# Swapping residues in a minibinder against a WG repeat-containing protein

The target is a WG repeat-containing protein from Campylobacterales.

Target sequence: MKYFLSLFILLSFISCSKTTKIPNKQNNNTTLSYVSKEYLKTLDFKGKELISIPIGKHFYYIHKSGKKMLTLTYDNGADEFQDGLARTRVNGKIGFFNRNLEMVLPPVYDFAFPFHNGKAEICTGCKEKSDGENSLLDGGTWKKIDRNGLIIE

Starting binder sequence: MRPRLLVMVAAMRRDGRELVRVMVYLDDGDSKPYLGHFVGSEREALEFLRELAREAGLDVRLAVSPFVPRRLRRAMERIVEEVRRESR

A model of the two together, with the target as the first chain:
């Protein structure tokens, strides 16, 4: 039997996910996007610098500076930051951005798991199948990268 | 709010092998720190989930990626529910 289980110190917060109807977005196909100053004023950041907003089937982070970034979405949530990085998709490729919504690793990966302990597993040439019965990540060449995108195994 | 384990799952086919990746985070309502992960066969991943759910002392929330066959998702959901019943 193989297992490892590690439980660490616990903190409790009350958190509510909210869904907000969003005005029409710019559709200019740029890697950098901003919300209007008028729209920005309607948002409640609750003392944080960054919030996530659902728009249709996608989630976006919006920074209090007005920057906007599409995130990967699992289970109706925005992609969580791990090791200070979260994932986006641009033209079908995954890249990594920081909490200031700045691209750190350009969108060149066909798939990438989140960073953990300074490393992430990425693939090139794999295909995402999400048809329910045969859903999986199929094929490709898998490597590990560091936070600078250098291959380490 | 009571903390939970957040368990995220993806299925893969690599080098002719079907593998399941199970990632475990502490759902603390904010940062969701990483606790560890498991990669193995479907059978091994289901065994890992059962052991995790029994031993953790915390409720488990599954967050299944779109890259998981429906049958595997259902099997994992059944395991979590079975362990919940055992803990009453």
């Amino acid at each position: 039997m193989k297992y490892f289980l590690s439980l660490f110190i616990l903190l409790s917060f009350i958190s509510c996910s909210k869904t907000t109807k969003i005005p029409n977005k710019q559709n200019n196909n740029t890697t950098l996007s901003y919300v209007s100053k008028e729209y920005l004023k309607t948002l409640d950041f609750k003392g944080k610098e960054l919030i996530s907003i659902p728009i249709g089937k996608h989630f976006y982070y919006i920074h209090k500076s007005g920057k906007k970034m599409l995130t990967l979405t699992y289970d109706n949530g925005a992609d969580e930051f791990q090791d200070g990085l979260a994932r986006t998709r641009v033209n079908g490729k995954i890249g990594f951005f920081n909490r200031n919504l700045e691209m750190v690793l350009p969108p060149v990966y066909d798939f990438a798991f989140p960073f953990h302990n300074g490393k992430a597993e990425i693939c090139t040439g794999c295909k995402e199948k999400s048809d329910g019965e045969n859903s999986l990540l199929d094929g490709g060449t898998w490597k590990k990268i560091d936070r600078n995108g250098l291959i380490i195994e | 709010m009571r903390p939970r384990l957040l368990v995220m799952v993806a299925a893969m086919r690599r080098d002719g092998r079907e593998l399941v990746r199970v990632m475990v985070y502490l759902d603390d309502g904010d940062s969701k720190p990483y606790l560890g992960h498991f990669v193995g066969s479907e059978r091994e991943a289901l065994e890992f989930l059962r052991e995790l759910a029994r031993e953790a002392g915390l409720d488990v929330r599954l967050a299944v990626s779109p890259f998981v066959p429906r049958r595997l998702r259902r099997a994992m959901e059944r395991i979590v529910e079975e362990v919940r019943r055992e803990s009453r």

Every structure and binding outcome here comes from computation rather than measurement.

## 1. F67T

How does the binder fare with F67T? Predicted binding is greatly impaired, so the starting design remains the incumbent.

F67, in a binder loop, rests against target strand residues F111, E128, L136 and L137. Threonine only grazes this patch, the binder shifts, and its A11 loses a backbone hydrogen bond to target L137. A small polar side chain probably cannot cover this largely hydrophobic surface.

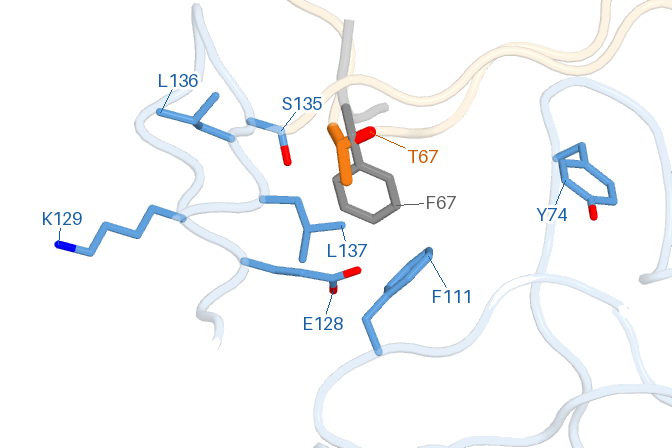
F67T, with the old side chain gray, the new one orange and target residues, including F111, L136 and L137, blue. Here and below, any dashes link polar atoms that lie close in one sampled model; the text goes by what most predictions agree on, which may be fewer bonds.

## 2. F67N

Does the F67N variant bind less well than the incumbent? Yes, it is predicted to bind far less well.

The variant has no reliable placement on the target, so its contacts are unknown. Like threonine, asparagine is smaller and more polar than phenylalanine, and presumably a poor partner for target F111, L136 and L137.

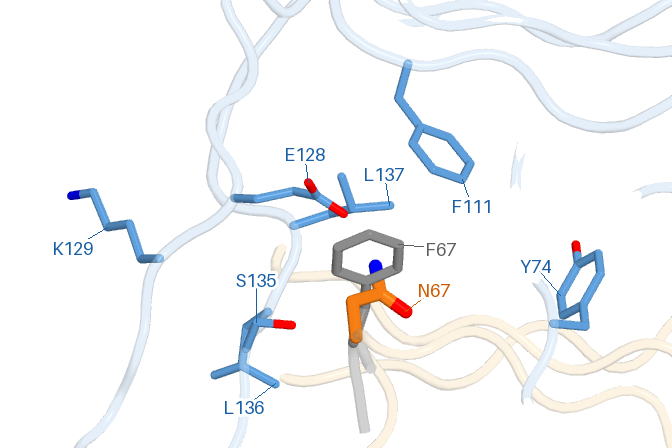
F67N beside target F111, E128, L136 and L137.

## 3. L52M

Is binding stronger or weaker with L52M? Neither: the prediction is about equal, and the incumbent stays.

Position 52 lies in the binder's first helix, where neither hydrophobic side chain keeps contact with the target. Binder M12 gains a contact with target W142, to no evident benefit.

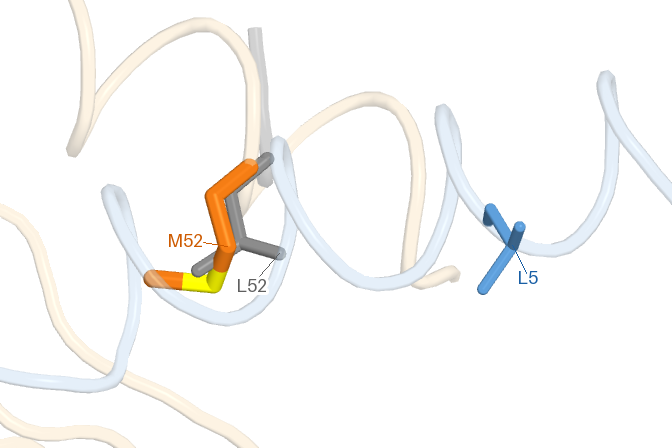
L52M, shown with target L5.

## 4. F38S and F67R

Gain, loss or no change from F38S with F67R? A large predicted loss.

F38, in the binder's third strand, has no lasting target contact, though serine might disturb the fold. Arginine at 67 brings a charge to where the ring met hydrophobic target residues. The variant cannot be placed with confidence, and this pair does not separate the two effects.

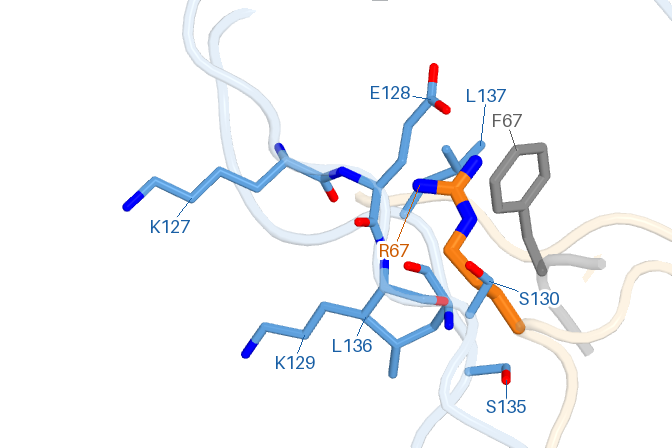
F67R laid onto the incumbent's pose, near target E128, L136 and L137.

## 5. M23S and K32Y

Is binding diminished in the variant with M23S and K32Y? Yes, the prediction falls sharply.

In the incumbent, M23 on the second strand lies against target F113, and loop residue K32 forms a salt bridge with target E80. Serine offers less hydrophobic surface and tyrosine has no positive charge. Either swap could be responsible, and no dependable bound structure emerges.

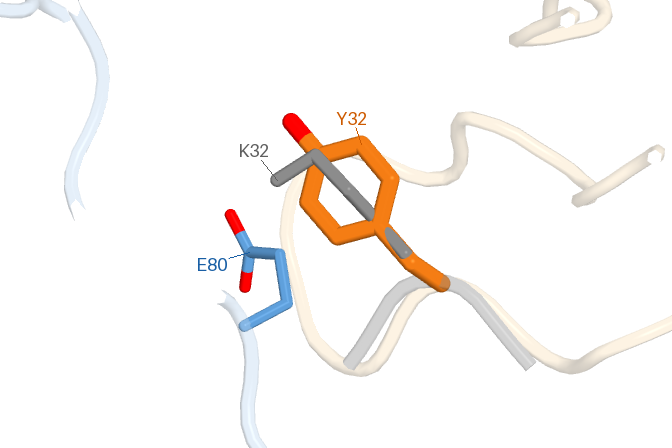
K32Y laid onto the incumbent's pose, beside target E80.

## 6. R14Q

What becomes of binding with R14Q? It is predicted to be severely impaired.

R14, on the binder's first strand, makes a salt bridge with target E121 and leans on target W142. The variant's position is uncertain, but glutamine is shorter and neutral, which suggests that this site needs arginine's charge, its reach or both.

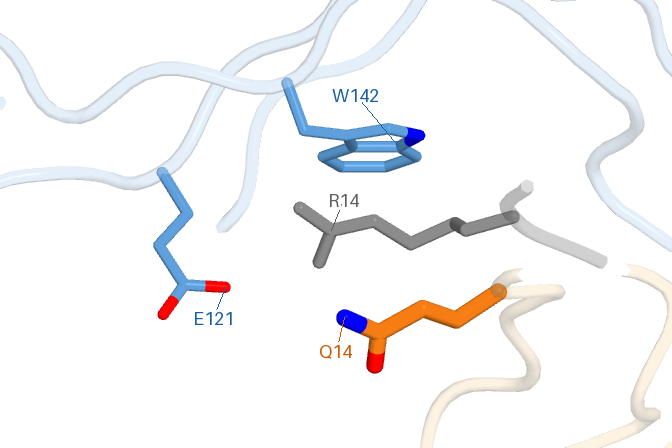
R14Q with target E121 and W142.

## 7. M1V

Does the M1V variant bind less well than the incumbent? No, it is expected to bind about as well, and the swap is not kept.

Neither methionine nor valine at the binder's N-terminus steadily touches the target, so there seems to be little to gain or lose.

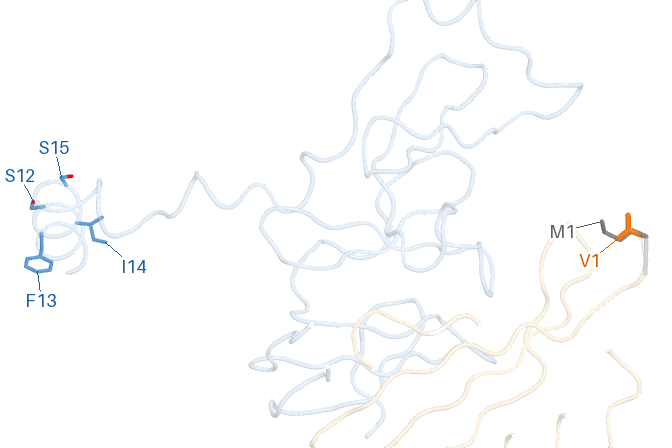
M1V with target S12, F13, I14 and S15.

## 8. R13H and F67K

Stronger or weaker with R13H and F67K together? Much weaker, by prediction.

R13, on the binder's first strand, forms a salt bridge with target D138 and backbone hydrogen bonds with target L137 and G139. Mostly neutral histidine could ease repulsion from nearby target K129, but would probably forfeit the bridge. Lysine meanwhile replaces the ring at 67 with a charge. No trustworthy placement results, and the blame cannot be divided.

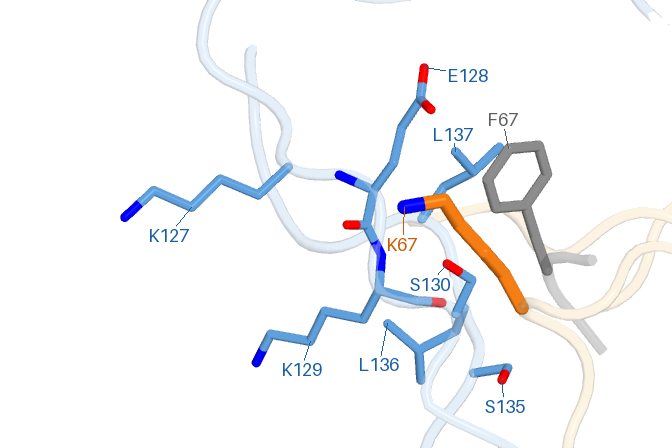
F67K laid onto the incumbent's pose, near target E128, L136 and L137.

## 9. L26M

Does L26M bring a gain, a loss or no change? Essentially no change in predicted binding, so the starting design is still the incumbent.

The binder shifts on the target, but neither leucine nor methionine at this second-strand position makes a consistent contact with it.

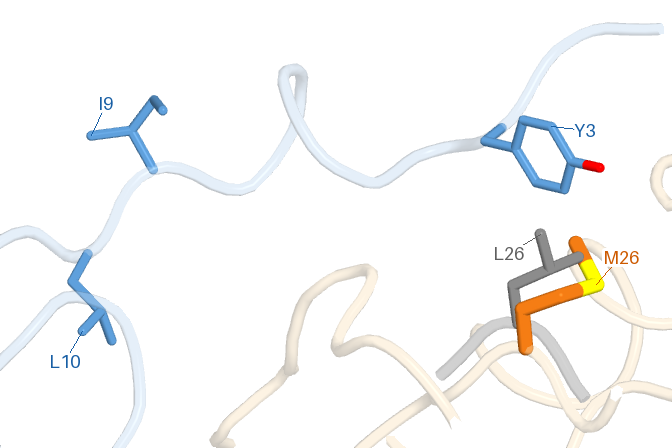
L26M with target Y3, I9 and L10.

## 10. L35F

Is binding diminished in the L35F variant? Yes, modelled binding is greatly diminished.

L35, on the binder's third strand, sits against target F8. Phenylalanine is also hydrophobic, yet the variant finds no convincing placement. The larger, flatter ring may fit poorly, whether against the target or within the binder.

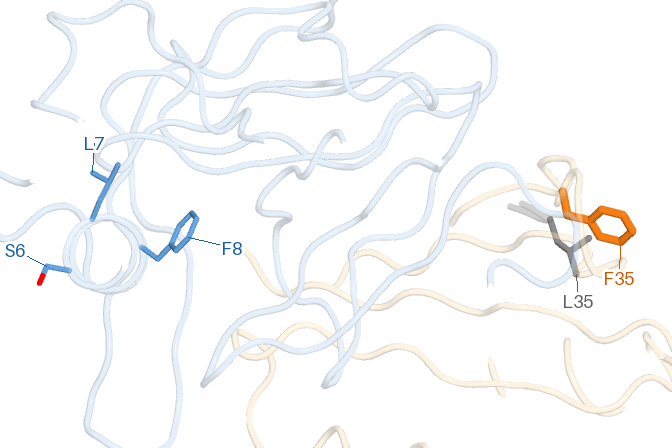
L35F beside target S6, L7 and F8.

## 11. L35S

How does binding respond to L35S? It is heavily impaired in the prediction.

Small, polar serine is unlikely to reproduce leucine's contact with target F8, and the bound arrangement is again unresolved. Since both a larger and a smaller residue do badly, leucine's shape may be what matters.

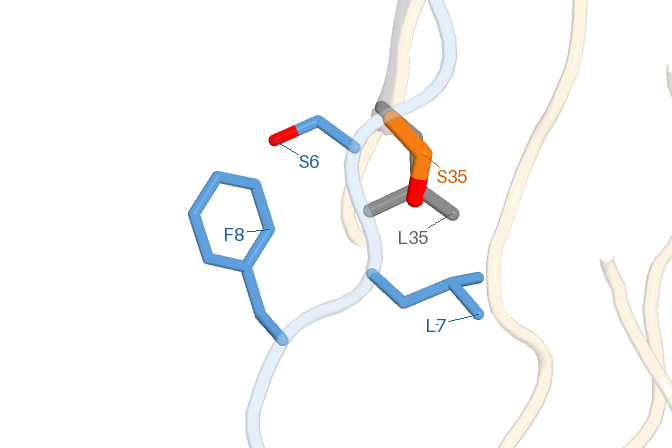
L35S laid onto the incumbent's pose, with target S6, L7 and F8.

## 12. Y25E and F38D

Does the variant with Y25E and F38D bind less well than the incumbent? Yes, its computed binding is far poorer.

Y25, on the binder's second strand, touches target Q82 and H116 and hydrogen-bonds to the latter, while binder F38 has no steady target partner. Two new negative charges might unsettle the binder's strands or repel acidic target residues. Without a reliable complex or single swaps, the cause stays open.

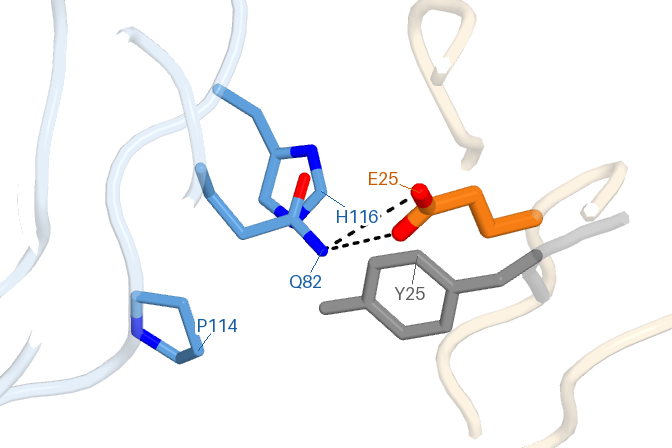
Y25E with target Q82, P114 and H116.

## 13. Y25T and L26W

Which word fits binding with Y25T and L26W, stronger or weaker? Stronger, as predicted, and this variant becomes the incumbent.

Threonine gives up tyrosine's contacts with target Q82 and H116, and neither new second-strand residue steadily touches the target. The binder shifts: its Y34 gains packing and a backbone hydrogen bond with target Q82, its V64 meets target D75, and its S65 leaves target Y74. The benefit may come from this resettling, and neither swap can be credited alone.

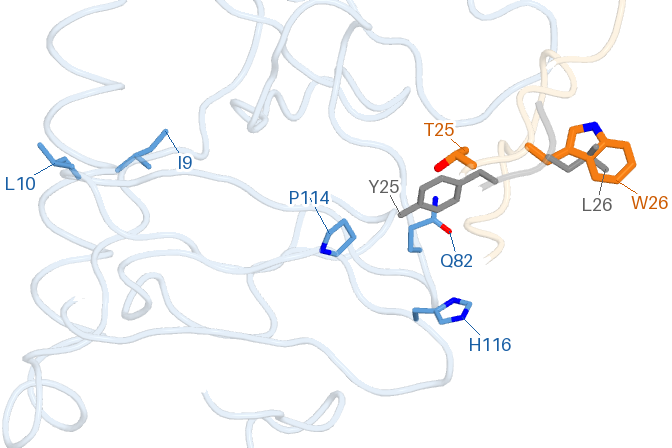
Y25T and L26W with target I9, L10, Q82, P114 and H116.

## 14. F67R

Gain, loss or no change from F67R alone? A large loss in predicted binding against the new incumbent.

Here binder F67 contacts target Y74 as well as F111, E128, L136 and L137. Arginine could in principle pair with E128, but no credible placement emerges. Length and charge apparently cannot stand in for a hydrophobic ring.

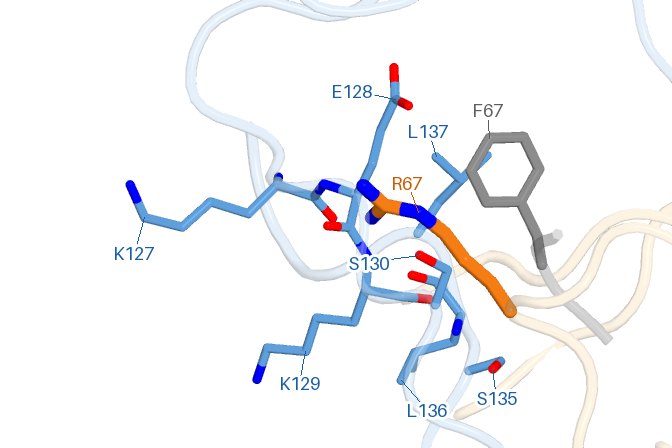
F67R laid onto the incumbent's pose, with target E128, K129, L136 and L137.

## 15. P69A

Is binding diminished in the P69A variant? Yes, predicted binding is diminished, and proline stays.

P69, in the loop before the binder's second helix, rests on target E133. Alanine touches target N134 instead, and binder R70 gains a backbone hydrogen bond with E133. Proline's packing or its stiffening of the loop may be worth more than these new contacts.

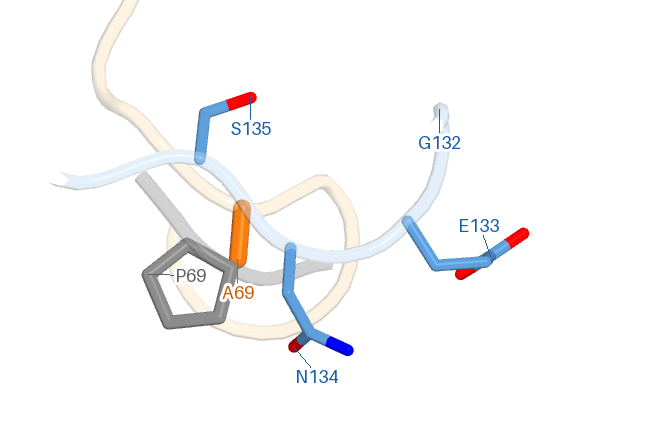
P69A with target G132, E133, N134 and S135.

## 16. V64A

What does V64A do to binding? It improves predicted binding, and the swap is kept.

V64, in a binder loop, lies against target D75 and makes a backbone hydrogen bond to it. Alanine only brushes target Y74, D75 and N76. A smaller side chain might sit more easily beside this polar loop, but the contacts do not explain the gain.

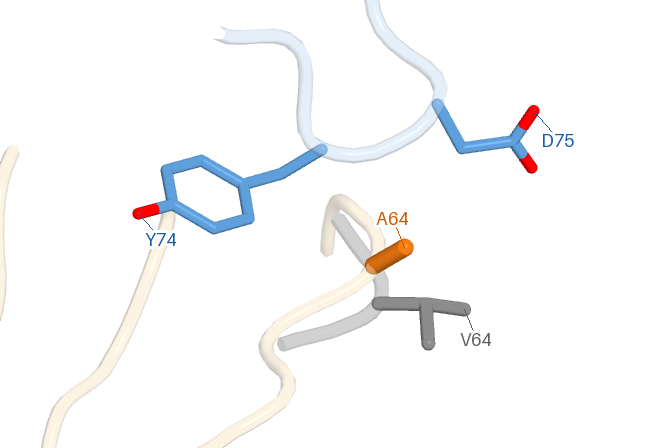
V64A, with the previous binder laid onto the new pose, beside target Y74 and D75.

## What the predictions favor

The best design carries Y25T, L26W and V64A, and is predicted to bind far better than the start, with a confidently modelled interface.

Final binder sequence: MRPRLLVMVAAMRRDGRELVRVMVTWDDGDSKPYLGHFVGSEREALEFLRELAREAGLDVRLAASPFVPRRLRRAMERIVEEVRRESR

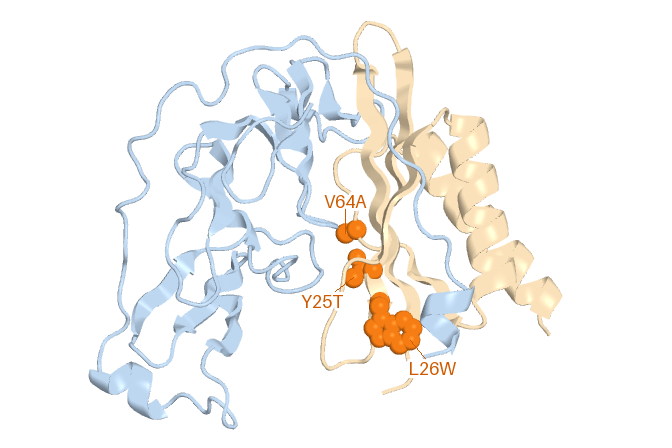
The final complex, with the target pale blue, the binder pale orange and the side chains changed by Y25T, L26W and V64A as orange spheres.

The predictions favor a hydrophobic ring at binder position 67, against target Y74, F111, L136 and L137, and a long, positive side chain at 14, facing target E121 and W142. They also prefer proline to alanine at 69, alanine to valine at 64, and T25 with W26 as a pair.

Other contacts are modelled but not tested singly. Binder A11 and R13 hydrogen-bond to the backbone of target L137, while binder A10, M12, R21 and M23 cover target F113. Binder R13, R21 and R70 form salt bridges with target D138, E121 and E133 respectively, and binder K32 and Y34 engage target E80, Q82 and H116.

The changes to avoid in the binder are polar or charged residues at 67 and a shorter, neutral residue at 14. Leucine is also the safest choice at 35, although its contact with target F8 is absent from the final model.